# Side-chain changes in a minibinder against a DUF2203 domain-containing protein

Target, DUF2203 domain-containing protein: MTWIMKTFRLEEATALLGTLRPLVCEIVRLRRDLAIGLLEVDAAARMQPDAGMSGRAATLANQARVLQARIARLAEDIQSYGCTLKDIDLGLLDFPAIRSGQLINLCWKLDEPTIAFWHGMDEGFAARKSLSRRRNQ

Starting binder: NEKKRIARELVKIAKKEAKRYDDDEEVNELLKRLEELAQKIIDSDDDDEINFYFFLLMVFLARLILLLIFFDPEARRWRRRR

Backbone model:
């Protein structure tokens, strides 16, 4: 598919962080709000077990559904830049890139000030390697 | 009645799709909650009660689906160990 054909130079991906960071920050926040909201749904359902669709649990569940839709739209917006949103708790993005003739991912998460890591296409977050120790492309 | 069949199938599918997260406490708690909601649907003869718990089932299921799409099991294991 054509979206997997987009690759980034390091400078190009880094330049996008100004745009992406606030969006990723927001989706991480919405994810936390959703987790809290679902705990509230459960608590309300226990408080009024017979209230059904007219009760507070149904109101809160509908609010959670709205948050889920917002998260989905924001994830689409983030990925429309050509990166992949890998984990909404860490705010983890992968940017496809070419390194030494091979397709790899540049790897960034929200608490990192710049893109400083990469990993192979068959590897994930735990195996990521520092860019700064080797300056090869 | 149809909602009862659908609830059983959705929980079965959810468990299958979530297998690679079998050490993740949040995923396991969501699966347990889905099972509980499905059981309330199955055990009920009240259509309003069935509709309510089916609505809740779909909301919690959508939460699980978001986790499965946007949740890297390696990253989540790393986060828990920190």
């Amino acid at each position: 598919m054509t979206w997997i054909m987009k690759t980034f130079r390091l400078e190009e991906a880094t330049a996008l962080l100004g745009t992406l960071r606030p969006l990723v920050c927001e989706i991480v926040r919405l994810r936390r709000d959703l987790a809290i909201g679902l705990l509230e749904v459960d608590a309300a359902a226990r408080m009024q077990p017979d209230a059904g669709m007219s009760g507070r649990a149904a109101t809160l569940a509908n609010q959670a559904r709205v948050l889920q839709a917002r998260i989905a739209r924001l994830a689409e917006d983030i990925q429309s830049y050509g990166c992949t949103l890998k984990d909404i708790d860490l705010g983890l993005l992968d940017f496809p890139a070419i390194r030494s003739g091979q397709l790899i991912n540049l790897c960034w998460k929200l608490d990192e000030p710049t893109i400083a890591f990469w990993h192979g296409m068959d590897e994930g977050f735990a195996a990521r390697k520092s860019l700064s120790r080797r300056r090869n492309q | 009645n149809e909602k009862k069949r659908i609830a059983r199938e959705l929980v079965k599918i959810a468990k299958k799709e979530a297998k690679r997260y079998d050490d993740d406490e949040e995923v396991n708690e969501l699966l347990k909650r889905l099972e509980e909601l499905a059981q309330k649907i199955i055990d009920s003869d009240d259509d309003d009660e069935i509709n309510f718990y089916f609505f809740l089932l779909m909301v919690f299921l959508a939460r699980l689906i978001l986790l499965l799409i946007f949740f890297d099991p390696e990253a989540r294991r790393w986060r828990r160990r920190r």

All structures were modelled, and the effect of each change on binding was judged by computation rather than measured.

## F60M

The F60M variant was predicted to bind far worse than the starting design, which served as the template. In the binder's third helix, Phe60 had rested against target Leu38, Val41 and Asp42, whereas methionine reached only Asp42. A flexible chain probably covered this largely nonpolar patch less well than a broad ring.

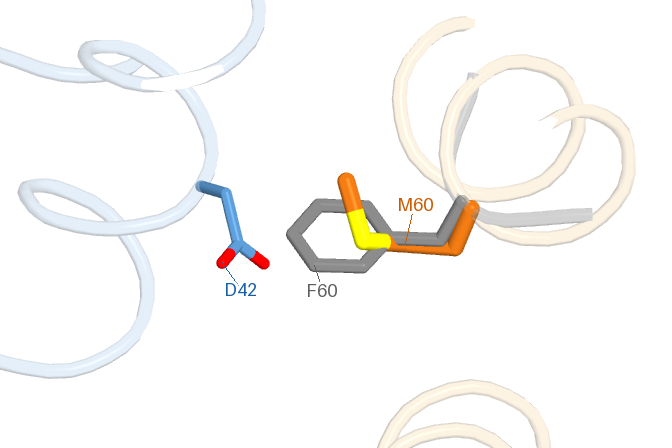
F60M near target Asp42, with the old binder laid onto the new pose, the old side chain gray, the new one orange and target residues blue. Dashes in these pictures mark polar contacts in a single prediction; the text goes by what most predictions agree on, which may be fewer bonds.

## F71K

When F71K was introduced, predicted binding declined sharply. Phe71, in the loop after the binder's third helix, had only grazed target Lys86 and Asp87, and lysine found no stable partner. The binder shifted, and its Phe70 and Asp72 lost hydrogen bonds to target Ile88 and Asp87, respectively. The ring may have helped hold the loop in position.

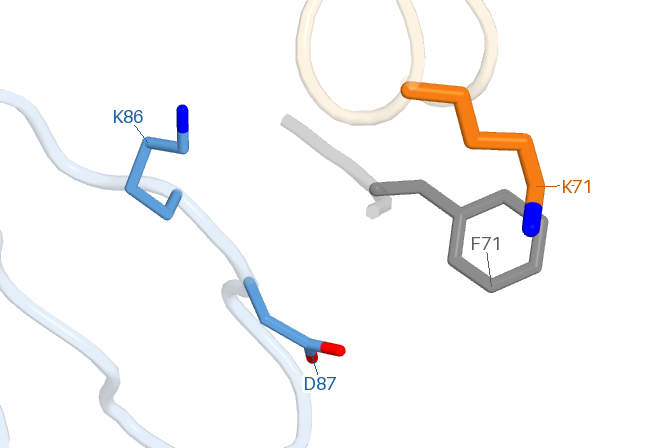
F71K with target Lys86 and Asp87.

## I42E and R63K

The paired changes I42E and R63K enhanced predicted binding. Binder residue 42, in the second helix, made no lasting target contact in either form. In the third helix, Lys63 kept arginine's contact with target Leu38, lost that with Leu34 and still lay near the like-charged target Arg31. Binder Val59 gained contact with target Arg65. Neither change could be credited alone, and both were carried forward in the new template.

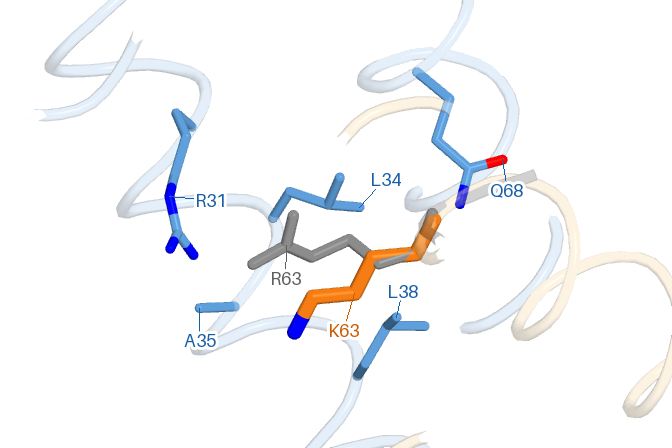
R63K with target Arg31, Leu34, Leu38 and Gln68.

## A75E

For A75E, the prediction was much weaker binding. Ala75, in the binder's fourth helix, had fitted against target Asp87, Leu90 and Phe125. Glutamate hydrogen-bonded to the Phe125 backbone but gave up the close packing and brought negative charge near Asp87. Hydrogen bonds from binder Phe70 and Asp72 were also lost, suggesting that the larger, charged residue disturbed the adjoining loop.

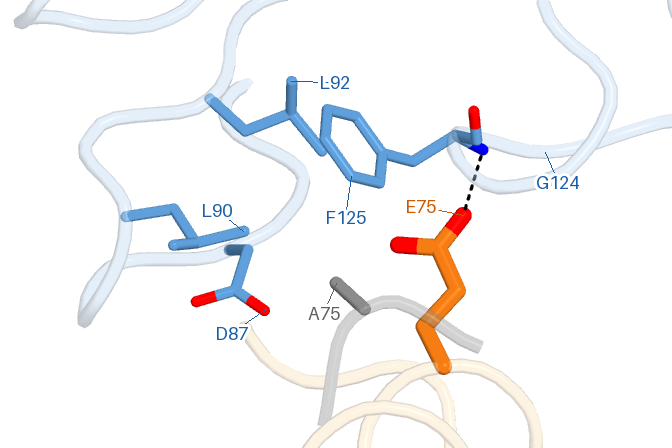
A75E with target Asp87, Leu90 and Phe125.

## L66K and E74A

The variant carrying L66K and E74A was expected to bind far worse than the template. Leu66, in the binder's third helix, had touched target Ile71. Glu74, in the fourth, had lain against target Gly124 and Ala126 and hydrogen-bonded to the backbone of Phe125 and Ala126. The variant could not be placed reliably on the target. Adding charge at a nonpolar contact or removing those hydrogen bonds could each have been responsible.

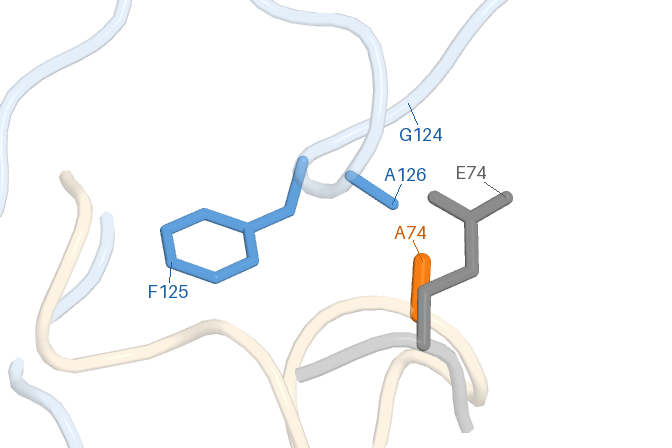
E74A with target Gly124, Phe125 and Ala126, the variant laid onto the earlier design's pose.

## F70W

With F70W in the template, predicted binding declined. At the end of the binder's third helix, tryptophan retained phenylalanine's contacts with target Ala75, Leu85 and Ile88, including the backbone hydrogen bond to Ile88. However, binder Phe71 lost contacts it had in this template with target Arg31 and Ile88, and binder Glu74 lost its bond to target Phe125. The larger ring may have displaced its neighbours.

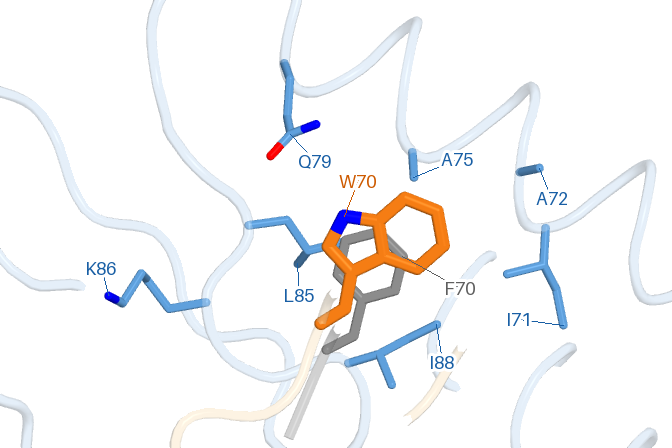
F70W with target Ala75, Leu85 and Ile88.

## F70H

Changing the same binder position by F70H severely impaired predicted binding. No reliable bound arrangement emerged, so histidine's contacts were unknown. Together with the tryptophan result, this suggested that the site formed by target Ala75, Leu85 and Ile88 preferred a nonpolar ring of phenylalanine's size.

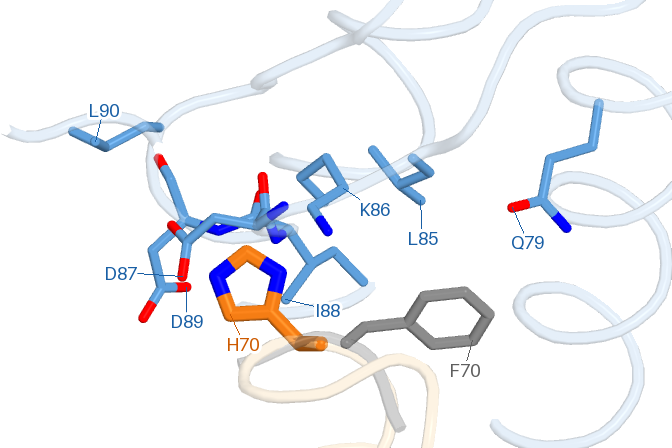
F70H with target Leu85, Lys86 and Ile88, the variant laid onto the earlier design's pose.

## F52L

F52L likely weakened binding. Early in the binder's third helix, Phe52 had covered target Gly52, Met53, Ala57 and Ala58, and leucine kept all but Ala57. Target Val41 also exchanged its contact with binder Phe60 for one with binder Leu56. A flat ring seemed better suited to this surface of mostly small residues.

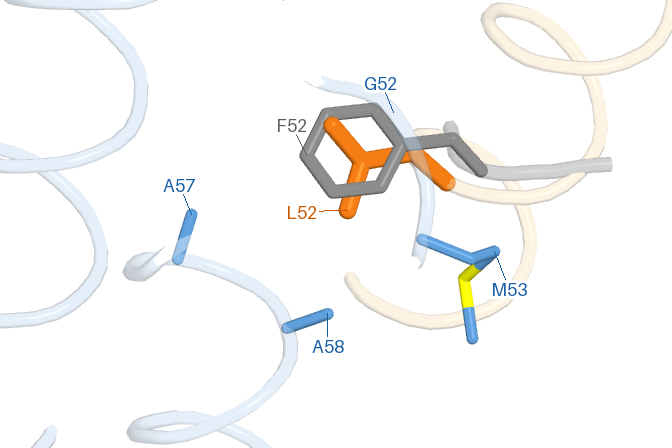
F52L with target Gly52, Met53, Ala57 and Ala58.

## R79W

The R79W variant was predicted to bind much more weakly. Arg79, in the binder's fourth helix, had lain against target Asp89 and Leu90 and formed a salt bridge with Asp89. Tryptophan kept only the Leu90 contact, and binder Phe71 and Glu74 also lost interactions. Nonpolar bulk apparently could not replace a long, positive side chain beside the aspartate.

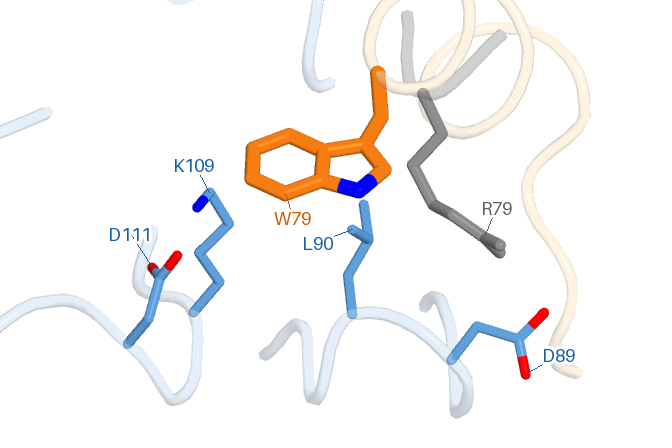
R79W with target Asp89 and Leu90.

## K63L

When K63L was introduced, predicted binding improved. Binder Lys63 had touched target Leu38 while holding a positive charge near target Arg31. Leucine removed that charge and met both Leu34 and Leu38, which probably outweighed the loss of contact between binder Phe55 and target Asn62. This variant became the template.

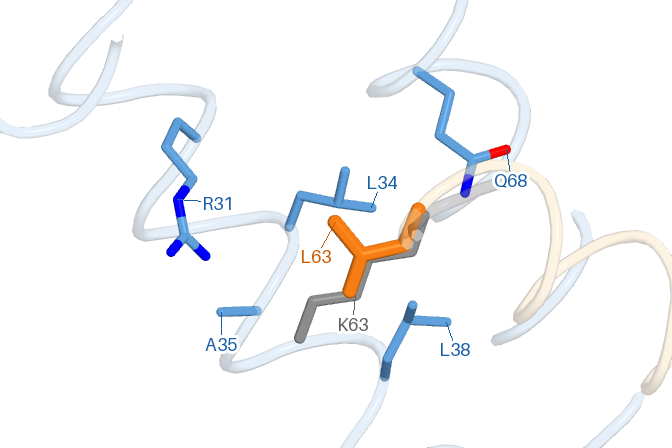
K63L with target Arg31, Leu34 and Leu38.

## F55Y

The change F55Y had no net effect on predicted binding. In the binder's third helix, tyrosine preserved the ring's contacts with target Met53, Ala61 and Arg65, lost Ala58 and added a hydrogen bond to Asn62. Gain and loss may have cancelled, and the template kept Phe55.

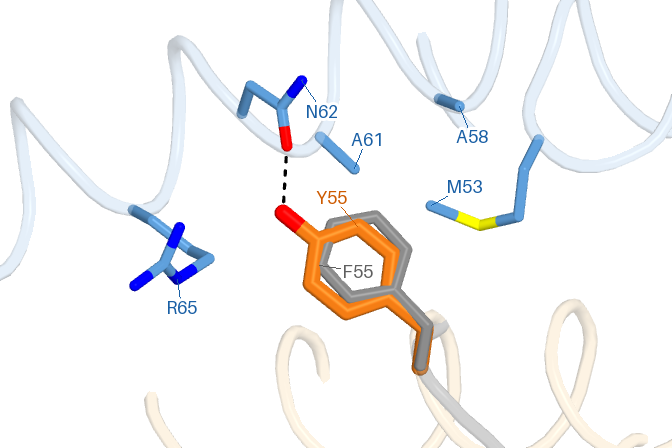
F55Y with target Met53, Ala58, Ala61, Asn62 and Arg65.

## L63T

For L63T, the prediction was stronger binding. Threonine maintained leucine's contacts with target Leu34 and Leu38 and added a hydrogen bond to target Gln68. Binder Leu66 and Leu67 gained contacts with target Gln68 and Arg31, respectively. A compact, uncharged residue with a hydroxyl appeared to suit this boundary between nonpolar and polar surface, and Thr63 was carried forward.

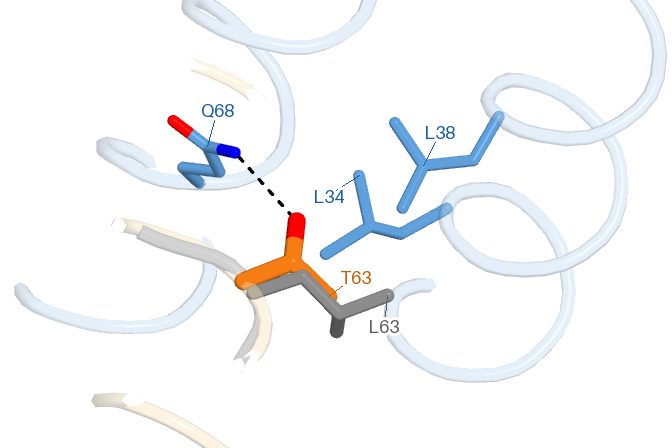
L63T with target Leu34, Leu38 and Gln68.

## E26W and L56Q

The variant combining E26W and L56Q was expected to bind far worse. In the binder's second helix, Trp26 lay against target Arg31 and Ala35, escaping glutamate's proximity to target Asp89 but forfeiting its salt bridge with Arg31. Binder Leu67 and Phe71 also lost contact with Arg31. In the third helix, Gln56 brushed less of the target than leucine had, retaining only light contact with Val41 and Ala45. Disruption around Arg31 was a plausible cause, but the changes were not separated.

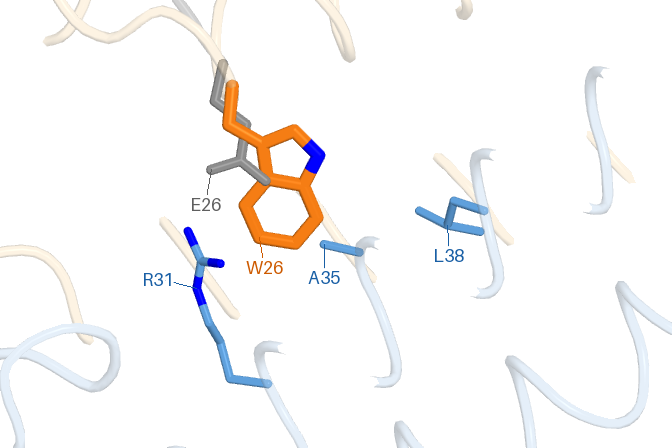
E26W with target Arg31, Ala35 and Leu38.

## E74D

With E74D, predicted binding held steady. The shorter binder side chain still touched target Ala126 but lost the Gly124 contact and the hydrogen bonds to the backbone of Phe125 and Ala126. Those bonds therefore seemed dispensable, at least with an acidic residue in place. The template retained Glu74.

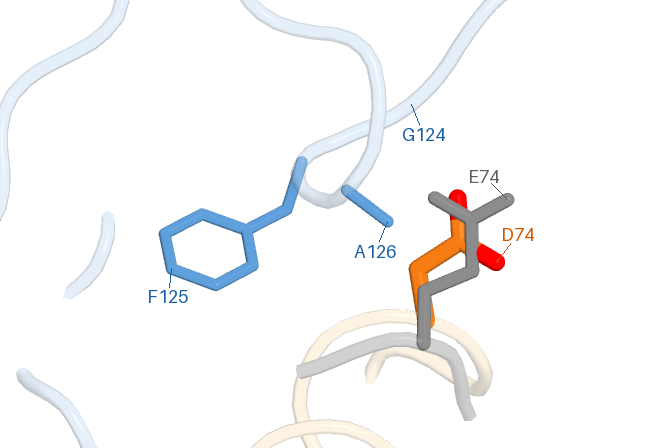
E74D with target Gly124, Phe125 and Ala126.

## V59I

The change V59I left predicted binding essentially unaltered. In the binder's third helix, both residues contacted target Arg65 and hydrogen-bonded through the backbone to target Gln68. The extra carbon was apparently accommodated with only small adjustments at binder Phe55 and Leu56. Val59 was kept.

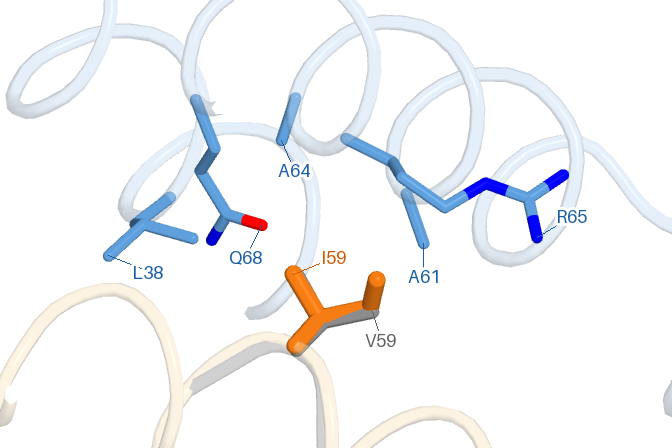
V59I with target Arg65 and Gln68.

## Y53F and R76Q

Y53F and R76Q together likely made little difference to binding. In the binder's third helix, Phe53 lost tyrosine's faint contact with target Pro49. In the fourth, Gln76 exchanged a salt bridge with target Asp89 for hydrogen bonds to Asp87 and Asp89. It also removed a positive charge near target Arg31, although binder Arg79 now approached that residue. These effects may have balanced, and neither change was adopted.

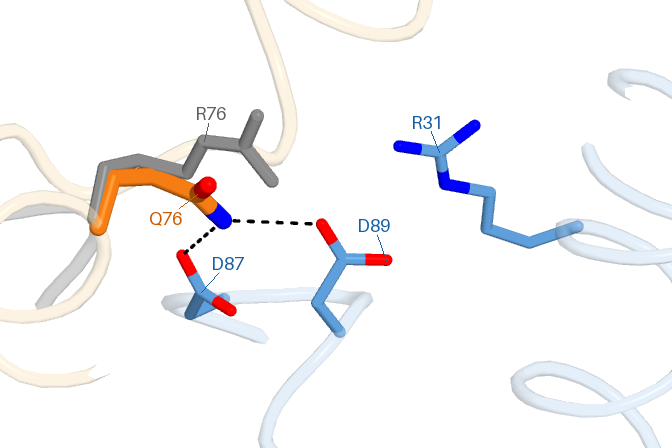
R76Q with target Arg31, Asp87 and Asp89.

## Final design and target preferences

The best design carried I42E and R63T relative to the start. It was predicted to bind far better, with a confidently modelled interface.

Final binder: NEKKRIARELVKIAKKEAKRYDDDEEVNELLKRLEELAQKIEDSDDDDEINFYFFLLMVFLATLILLLIFFDPEARRWRRRR

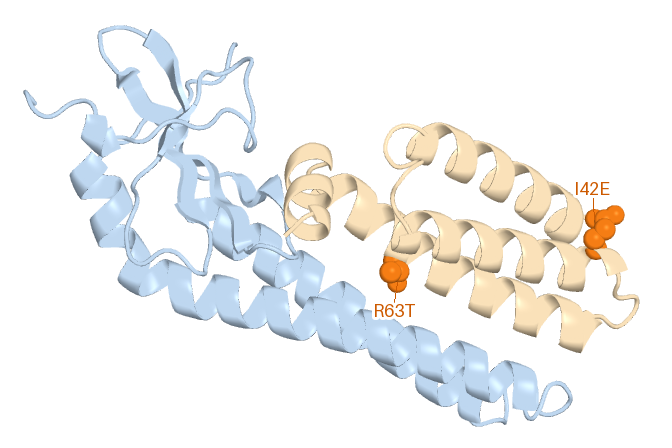
The final complex, with the target pale blue, the binder pale orange and side chains differing from the start as orange spheres.

Along the target's helices, the predictions favored phenylalanine at binder positions 52 and 60, covering the Gly52–Ala57 region and the Leu38–Val41 patch. At binder position 63 they favored threonine, which met target Leu34, Leu38 and Gln68 without placing positive charge near Arg31. Around target residues 85–90, they favored binder Phe70 and Phe71, a small Ala75, and Arg79 beside target Asp89. Binder Glu26 and Leu66 appeared worth keeping, although each was altered only alongside another change.

Conservative changes at binder positions 55, 59 and 74 were tolerated, as was the Y53F and R76Q pair. The predictions disfavored nonaromatic replacements at 52 and 60, a larger or more polar ring at 70, lysine at 71, glutamate at 75 and tryptophan at 79.